# Nanobody variants against an actinomycete holo-[acyl-carrier-protein] synthase

The target is holo-[acyl-carrier-protein] synthase from an unclassified actinomycete, an enzyme that attaches a phosphopantetheine arm to acyl carrier protein. The site consists mainly of helices and a neighboring loop, and presents both hydrophobic and charged side chains.

Target sequence: MGVSGIGLEVIDVAAFLAQLDTDGSRFTMEAFTVAEREHAGESDPTRAQRLAARLAAKLAFLQAVSKSCMLDSSALDSADLSEVEVVNDTYGRPSLRVSGQLEVLVRARLGNDWVAHVSLTHDGPTAAAVVVLESP

The binder is a 119-residue nanobody (VHH) with this starting sequence: QVQLQESGGGLVQPGGSLRLSCAASGFPVRSSRMSWVRQAPGEGREWVSSINALSGTTYYADSVKGRFTIARDNVKNTLYLLMDSLKSDDTAVYYCARNRTLRPYDISWGQGTQVTVSS

This is the structural model for those sequences.
């Protein structure tokens, strides 16, 4: 096992909100799983930051895959963001669950023994995530 | 270089049908999330329907579910909105929109096409 890719994404929360549905777009429903939306909380004052951090994690994962698999960005621009899910354990520690067609793509390029490590955070107007991919 | 050009709008009576087209250039339509968004006079933009890139999964606003169908033709590189059972509340400018998965807040918009439902 060795590091095969690293991705880093930083999101301006205000720009995130300006692009995402607050009333008339379903991007939030389509990009995030039910569990991710529930974890962000409907009435939590940091909901926007928490969703932005999850988006940063998804994008950082795709960057890490792009580098690891030597894929151009157009191949990953068609990926469904809901197929990269941020899941939390009982202690709130995040990990990534990859599914669907994205999982098929990744397994075809990296095999079955790849591992993704994620860290994400938000602070005021900023959300960020880093993803490290390991593969044999 | 990305361009989206809507067409097919017009004046139609309640209960009528219309097909909107969005011709895309500069990218394959199946490589991006594509959406229809509408804006009635004096109102904000209202999302209507989307189609995901890889999965082809379609989504609809409750206000149009069962009446509208989103579709794409990957050979003609064109997005469609098939609108049936039109109501006066459907009167709006309809915009085609493209999102990139790697740049999800960088939305490309068309110029819009007017749909008017009036007796």
């Amino acid at each position: 096992m060795g590091v095969s890719g690293i991705g880093l994404e930083v999101i301006d929360v205000a720009a995130f909100l300006a692009q995402l549905d607050t009333d008339g777009s379903r991007f939030t429903m389509e990009a995030f799983t039910v569990a991710e939306r529930e974890h962000a909380g409907e009435s939590d004052p940091t909901r926007a930051q928490r969703l932005a951090a999850r988006l940063a994690a998804k994008l950082a994962f795709l960057q890490a895959v792009s580098k690891s698999c030597m894929l151009d960005s157009s191949a990953l621009d068609s990926a469904d963001l809901s197929e990269v899910e941020v899941v939390n354990d009982t202690y709130g520690r995040p990990s990534l669950r990859v599914s669907g067609q994205l999982e098929v793509l990744v397994r075809a390029r990296l095999g079955n023994d790849w591992v993704a490590h994620v860290s994400l955070t938000h602070d005021g107007p900023t959300a960020a995530a880093v993803v490290v991919l390991e593969s044999p | 270089q990305v361009q989206l050009q809507e067409s097919g709008g017009g004046l139609v009576q309640p209960g009528g049908s219309l097909r909107l087209s969005c011709a895309a250039s500069g990218f394959p339509v199946r490589s991006s999330r594509m959406s229809w968004v509408r804006q009635a006079p004096g109102e904000g933009r209202e999302w209507v329907s989307s189609i995901n890139a890889l999965s082809g999964t379609t989504y609809y606003a409750d206000s149009v579910k069962g009446r509208f169908t989103i579709a794409r033709d990957n050979v003609k590189n064109t997005l469609y909105l098939l609108m049936d059972s039109l109501k006066s509340d459907d009167t709006a400018v309809y915009y085609c929109a493209r999102n990139r998965t790697l740049r999800p807040y960088d939305i490309s918009w068309g110029q819009g096409t007017q749909v008017t439902v009036s007796s």

Residues are numbered sequentially along each chain, without an antibody numbering scheme. All structures and effects on binding described here are calculated, not measured. Each design alters the binder and is compared with the reference, the best design up to that point.

## 1. L102M

L102M, in CDR3, is predicted to stabilize the complex. Leucine lies against target Leu62, Ser73, Leu76 and Asp77. Methionine keeps all but Ser73, along with the backbone hydrogen bond to Asp77. Nearby, binder Thr101 loses one of its backbone hydrogen bonds to Asp77, and binder Pro104 loses contact with target Leu59. These losses do not explain the gain, though the flexible methionine may fit the hydrophobic surface better. This design becomes the reference.

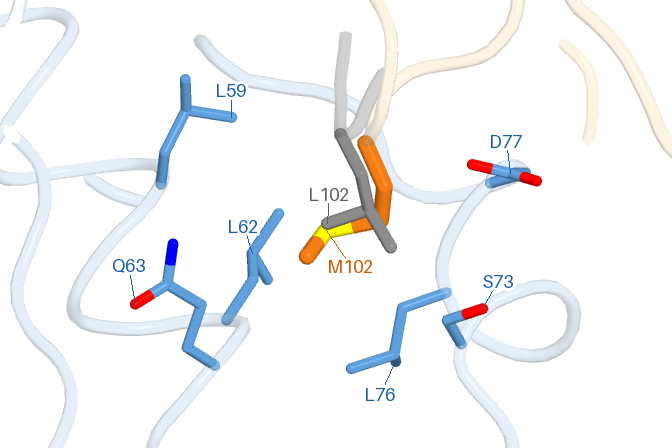
L102M with target Leu62, Ser73, Leu76 and Asp77, showing the old side chain in gray, the new one in orange and target residues in blue. Only one of the repeated predictions is pictured each time, with dashes for its possible hydrogen bonds; a bond that most other predictions lack is treated as absent in the text.

## 2. N52I+N99V

The calculation disfavors N52I+N99V. In the reference, Asn52 of CDR2 hydrogen-bonds to target Asp80, while Asn99 of CDR3 has no consistent partner. The variant cannot be placed reliably on the target. Isoleucine offers no side-chain donor to Asp80, a plausible cost, but the effects of the two changes cannot be separated.

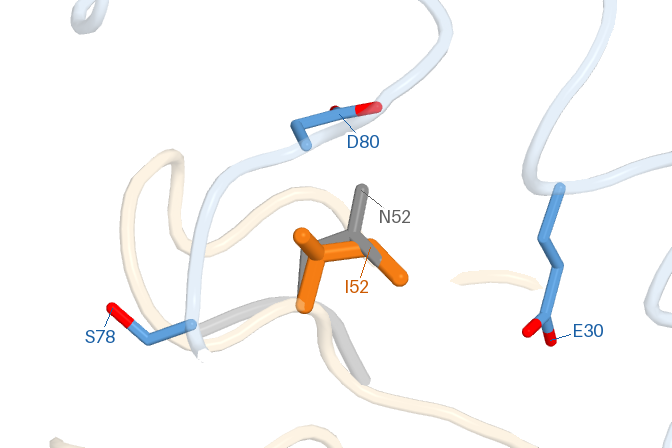
N52I with target Glu30, Ser78 and Asp80.

## 3. A53V

With A53V in CDR2, the modelled interaction gets weaker. Alanine rests against Ser78 in the target loop, and the valine variant yields no dependable bound structure. The space beside the loop may be too tight for a branched side chain, and Ala53 stays.

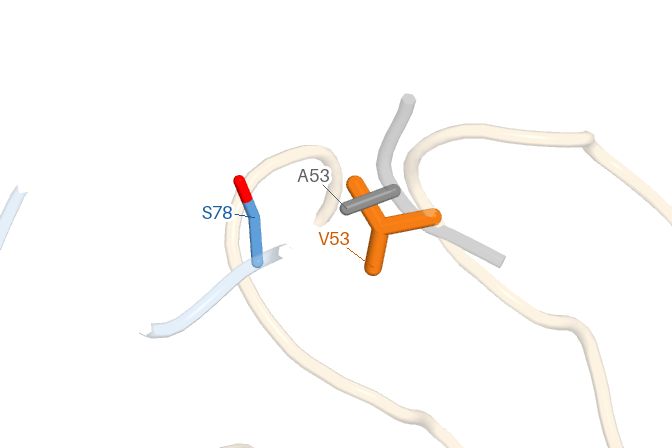
A53V with target Ser78.

## 4. R103H

R103H is predicted to be neutral. Both arginine and histidine at this CDR3 position only graze target Asp77, which suggests that the arginine's charge contributes little. Binder Pro104 regains contact with target Leu59 without evident benefit, and the change is not carried forward.

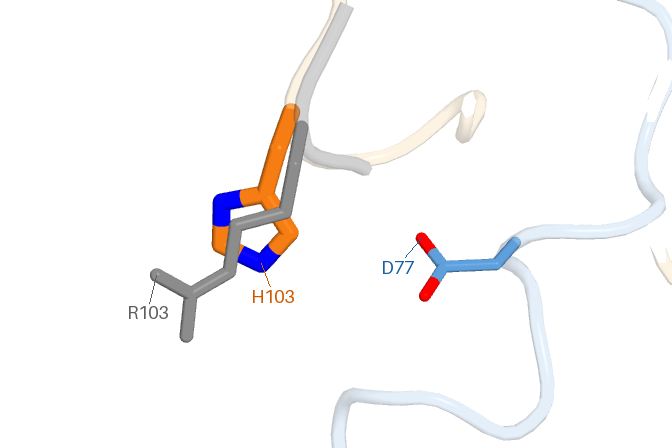
R103H with target Asp77.

## 5. R33Y+I107F

R33Y+I107F is expected to reduce affinity sharply. Arg33 in CDR1 lies against target Glu30 and forms a salt bridge with it, whereas Ile107 in CDR3 makes no persistent contact. The variant's binding geometry is uncertain. Loss of the charge pair is the likelier cause, although the larger residue at 107 could also disturb CDR3.

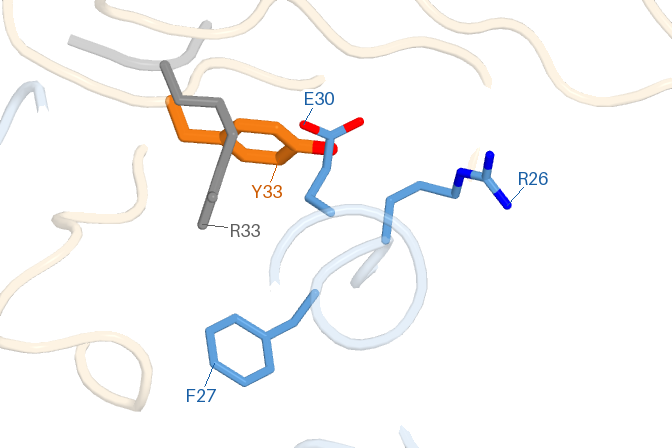
R33Y with target Arg26, Phe27 and Glu30.

## 6. S50K

S50K, in CDR2, is predicted to be strongly deleterious. The serine hydrogen-bonds to target Glu30, and no trustworthy complex emerges with lysine. A positive charge would seem to suit a glutamate, so the likely problem is size: where a short hydroxyl already reaches its partner, a long side chain may not fit.

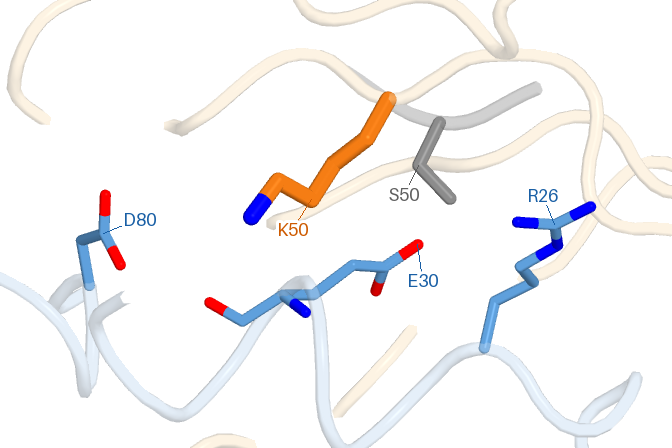
S50K with target Arg26, Glu30 and Asp80.

## 7. R100N

The modelled interaction gets much weaker with R100N. Arg100 in CDR3 lies along target Asp77 and forms a salt bridge to it. The variant's contacts cannot be assigned, but asparagine is shorter and uncharged, so it probably cannot replace this hold on the target loop.

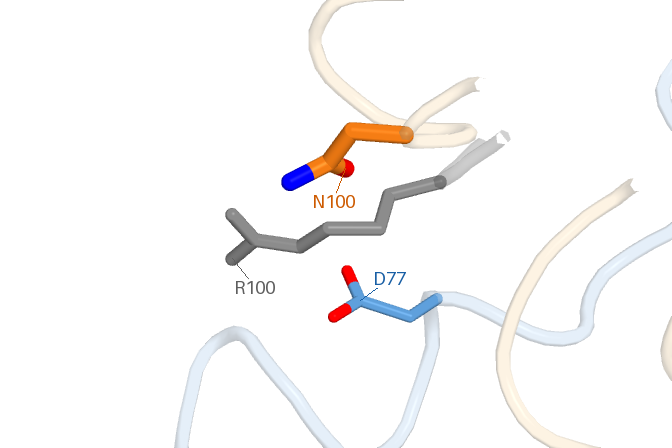
R100N with target Asp77.

## 8. N99F

N99F leaves predicted affinity about the same. Asparagine has no lasting contact with the target, and phenylalanine only brushes target Ser25. Binder Asn52 also gains packing against target Asp80. Position 99 appears to have room for a ring but little for it to engage, and the reference keeps asparagine.

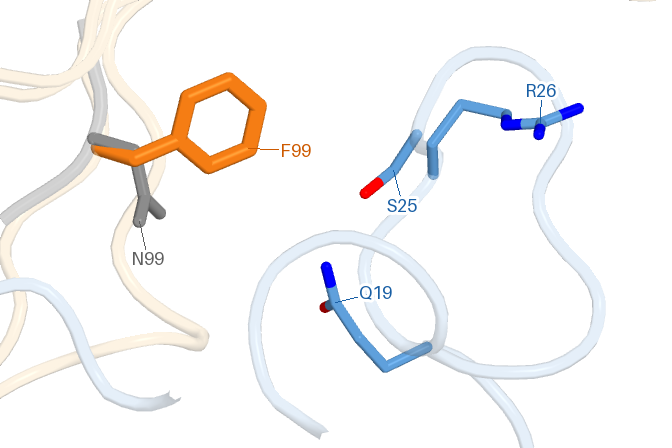
N99F with target Gln19, Ser25 and Arg26.

## 9. L54R

The calculation neither favors nor disfavors L54R in CDR2. Arginine preserves leucine's contacts with target Ser78 and Gln101 and adds a hydrogen bond to Ser78, while binder Pro104 again reaches target Leu59. The new bond may only repay the cost of desolvating and ordering a flexible side chain. Leu54 is retained.

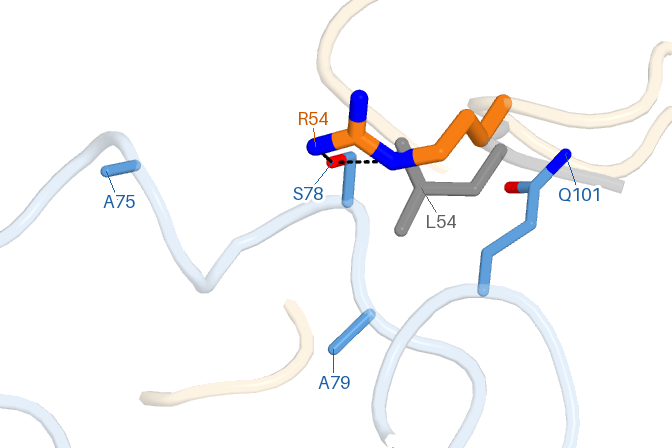
L54R with target Ala75, Ser78, Ala79 and Gln101.

## 10. T101L

T101L, in CDR3, is predicted to destabilize the complex severely. Threonine pairs its backbone with that of target Asp77, hydrogen-bonds through its side chain to the backbone of Asp77 and Ala79, and nestles against both residues and Leu81. The leucine variant has no reliable placement. Leucine is larger and lacks the hydroxyl, so it probably both crowds the target loop and leaves backbone groups unsatisfied.

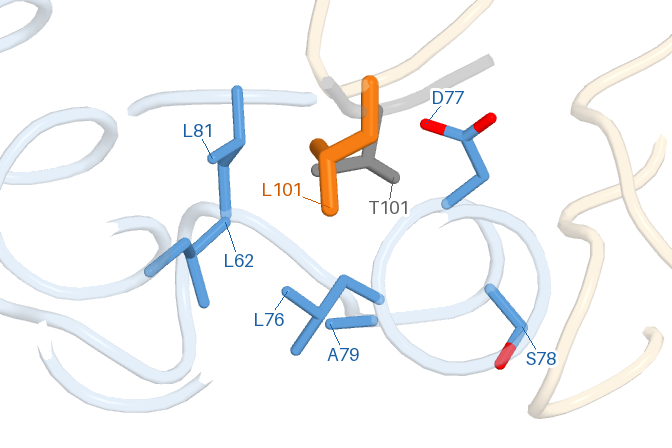
T101L with target Asp77, Ser78, Ala79 and Leu81.

## 11. L54K+M102L

L54K+M102L is strongly disfavored by the calculation. In the reference, Leu54 touches target Ser78 and Gln101, and Met102 touches target Leu62, Leu76 and Asp77. The new contacts are unresolved. M102L undoes the gain of design 1 and may account for part of the loss, but the size of the drop is unexplained, particularly as arginine is tolerated at 54.

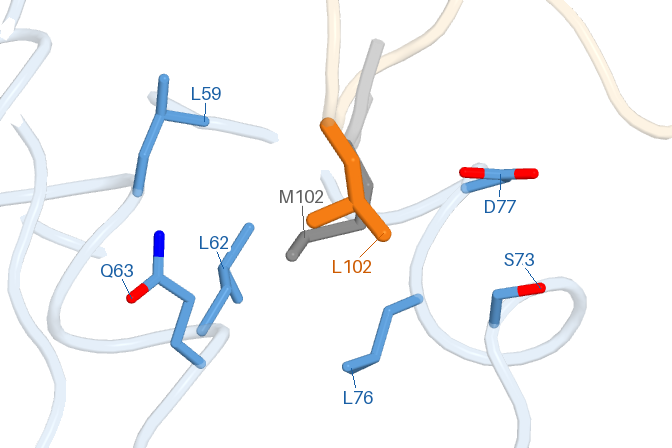
M102L with target Leu62, Ser73, Leu76 and Asp77.

## 12. S35L+Y105F

S35L+Y105F is expected to enhance affinity. Tyr105 in CDR3 contacts target Phe16 and Gln19. Phenylalanine keeps these and extends to Ile11, Ala15 and Leu55, while binder Pro104 recovers target Leu59. Without the hydroxyl, the ring may settle further into this largely hydrophobic patch.

In CDR1, Ser35 has no regular partner and Leu35 makes only glancing contact with target Asp23. The contacts point toward position 105, but neither change is tested alone. Both enter the reference.

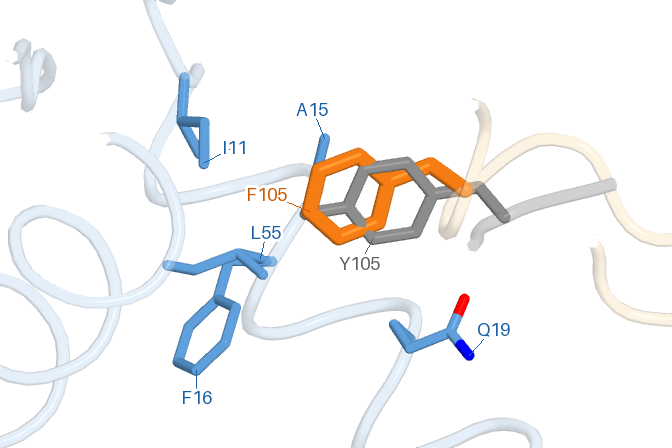
Y105F with target Ile11, Ala15, Phe16, Gln19 and Leu55.

## 13. N99K+M102H

N99K+M102H is predicted to be deleterious. Position 99 stays peripheral, with asparagine skimming target Gln19 and Phe27 and lysine only Phe27. Met102 in the current reference packs against target Leu62, Gln63, Leu76 and Asp77, whereas histidine packs against Ser73 and Leu76.

Histidine also bonds to Asp77 through its side chain in place of its backbone, and binder Thr101 trades its backbone pairing with Asp77 for a different hydrogen bond to that residue. A polar ring may suit the surface around Leu62 poorly, although a contribution from Lys99 cannot be excluded.

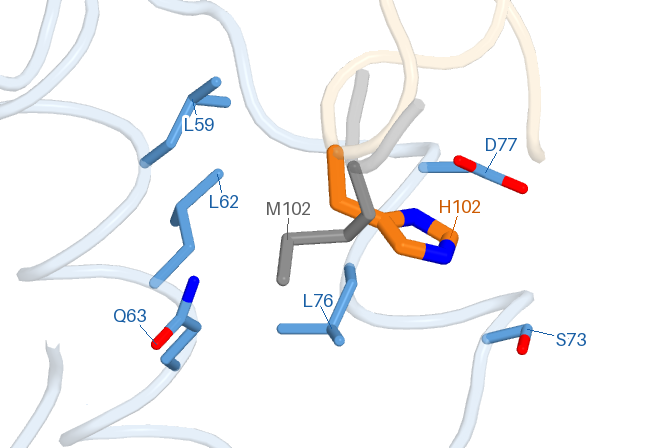
M102H with target Leu62, Gln63, Ser73, Leu76 and Asp77.

## 14. N52K

With N52K, the modelled interaction gets stronger. In the current reference, Asn52 makes only marginal contact with target Glu30 and Asp80. Lysine forms a salt bridge with Asp80, and its greater reach and positive charge probably account for the gain. This also fits the loss in design 2, which places a nonpolar residue here. Lys52 is carried forward.

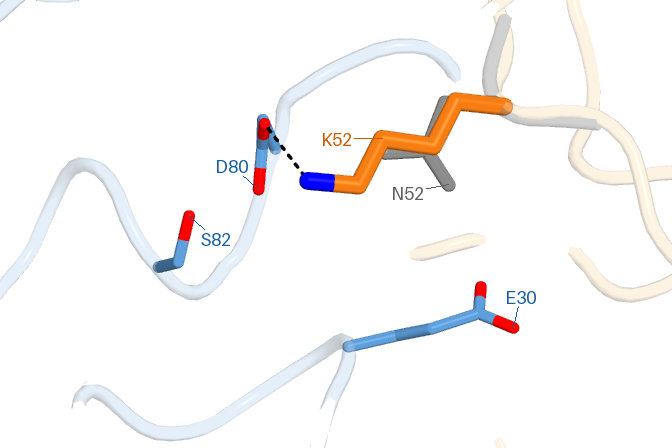
N52K with target Glu30, Asp80 and Ser82.

## 15. S32D+S50R

The calculation heavily disfavors S32D+S50R. Arg50 replaces the serine's hydrogen bond to target Glu30 with a salt bridge, but binder Tyr59 no longer rests against that glutamate. In CDR1, Asp32 loses the faint contact that serine makes with target Asp77.

Together with S50K, this suggests that long side chains crowd position 50 even when the charges pair. Repulsion between binder Asp32 and target Asp77 may add to the penalty.

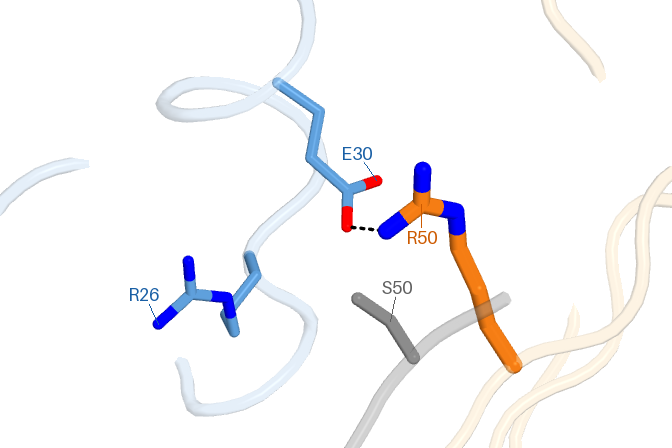
S50R with target Arg26 and Glu30.

## 16. R100H

A large reduction in affinity is expected for R100H. Histidine still touches target Asp77, but a hydrogen bond takes the place of the salt bridge. Binder Thr101 also loses its backbone pairing with Asp77, and Met102 loses both its hydrogen bond and its packing there. Considered with R100N, this implies that arginine's charge and length help hold the adjoining stretch of CDR3 against the target loop.

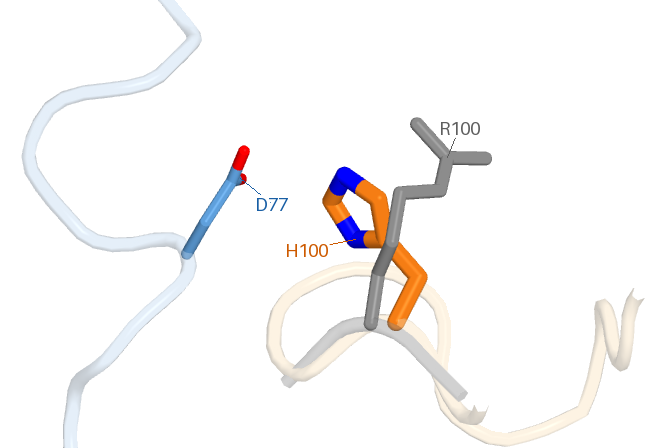
R100H with target Asp77.

## 17. F105G

F105G is predicted to destabilize the complex greatly. Phenylalanine covers target Ile11, Ala15, Phe16, Gln19 and Leu55, and the glycine variant gives no well-defined complex. Removing the ring presumably leaves this patch uncovered and may also loosen CDR3. The reference keeps Phe105.

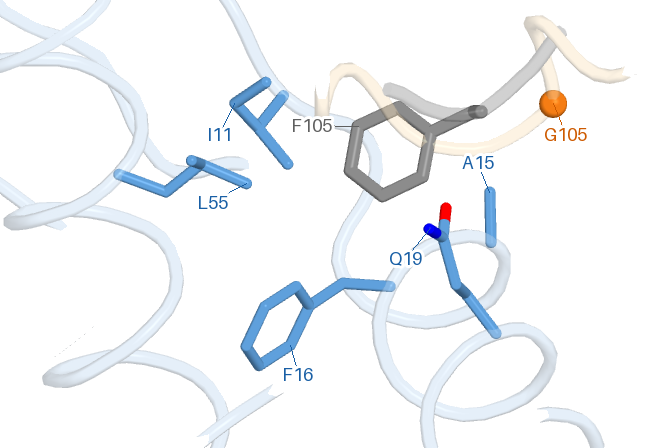
F105G with target Ile11, Ala15, Phe16, Gln19 and Leu55.

## Final design

The best design overall is design 14, which carries S35L+N52K+L102M+Y105F. The calculation favors it strongly over the start, and its interface is modelled with moderate confidence.

Final sequence: QVQLQESGGGLVQPGGSLRLSCAASGFPVRSSRMLWVRQAPGEGREWVSSIKALSGTTYYADSVKGRFTIARDNVKNTLYLLMDSLKSDDTAVYYCARNRTMRPFDISWGQGTQVTVSS

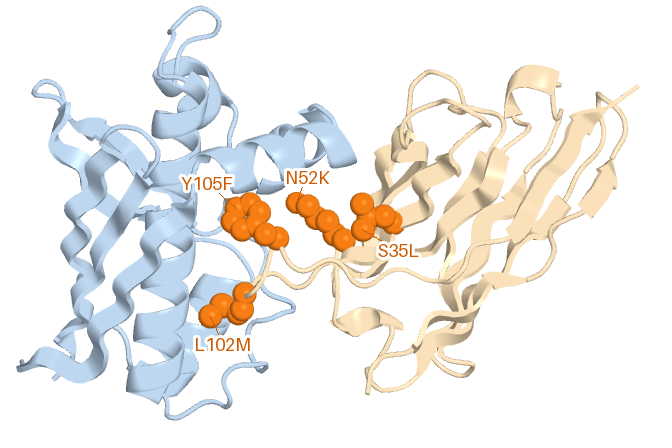
The whole final complex, with the target in pale blue, the binder in pale orange and the side chains that differ from the start as orange spheres.

## What the target wants from a binder

The predictions favor positive side chains placed to meet specific target acids: Arg100 with Asp77, Lys52 with Asp80, and Arg33 with Asp23 and Glu30, although Arg33 is never changed alone. Positive charge elsewhere is not enough, as arginine shows no predicted advantage at 54 or 103.

They also favor hydrophobic CDR3 residues against the target's nonpolar surfaces. Methionine is preferred at 102, beside target Leu62 and Leu76, and phenylalanine at 105, on the patch around target Ile11, Phe16 and Leu55. Between them, binder Pro104 contacts target Phe27 and Leu59. It is not varied, nor are binder Trp47, Tyr59 and Trp109, which add packing along the target stretch from Thr22 to Glu30.

Where the fit appears close, the predictions favor small binder residues: Ser50 bonding to target Glu30, Ala53 against Ser78, and Thr101 bonding to the loop backbone. They argue against adding bulk at these positions, replacing the arginine at 100 with a shorter, largely uncharged residue, or removing the ring at 105.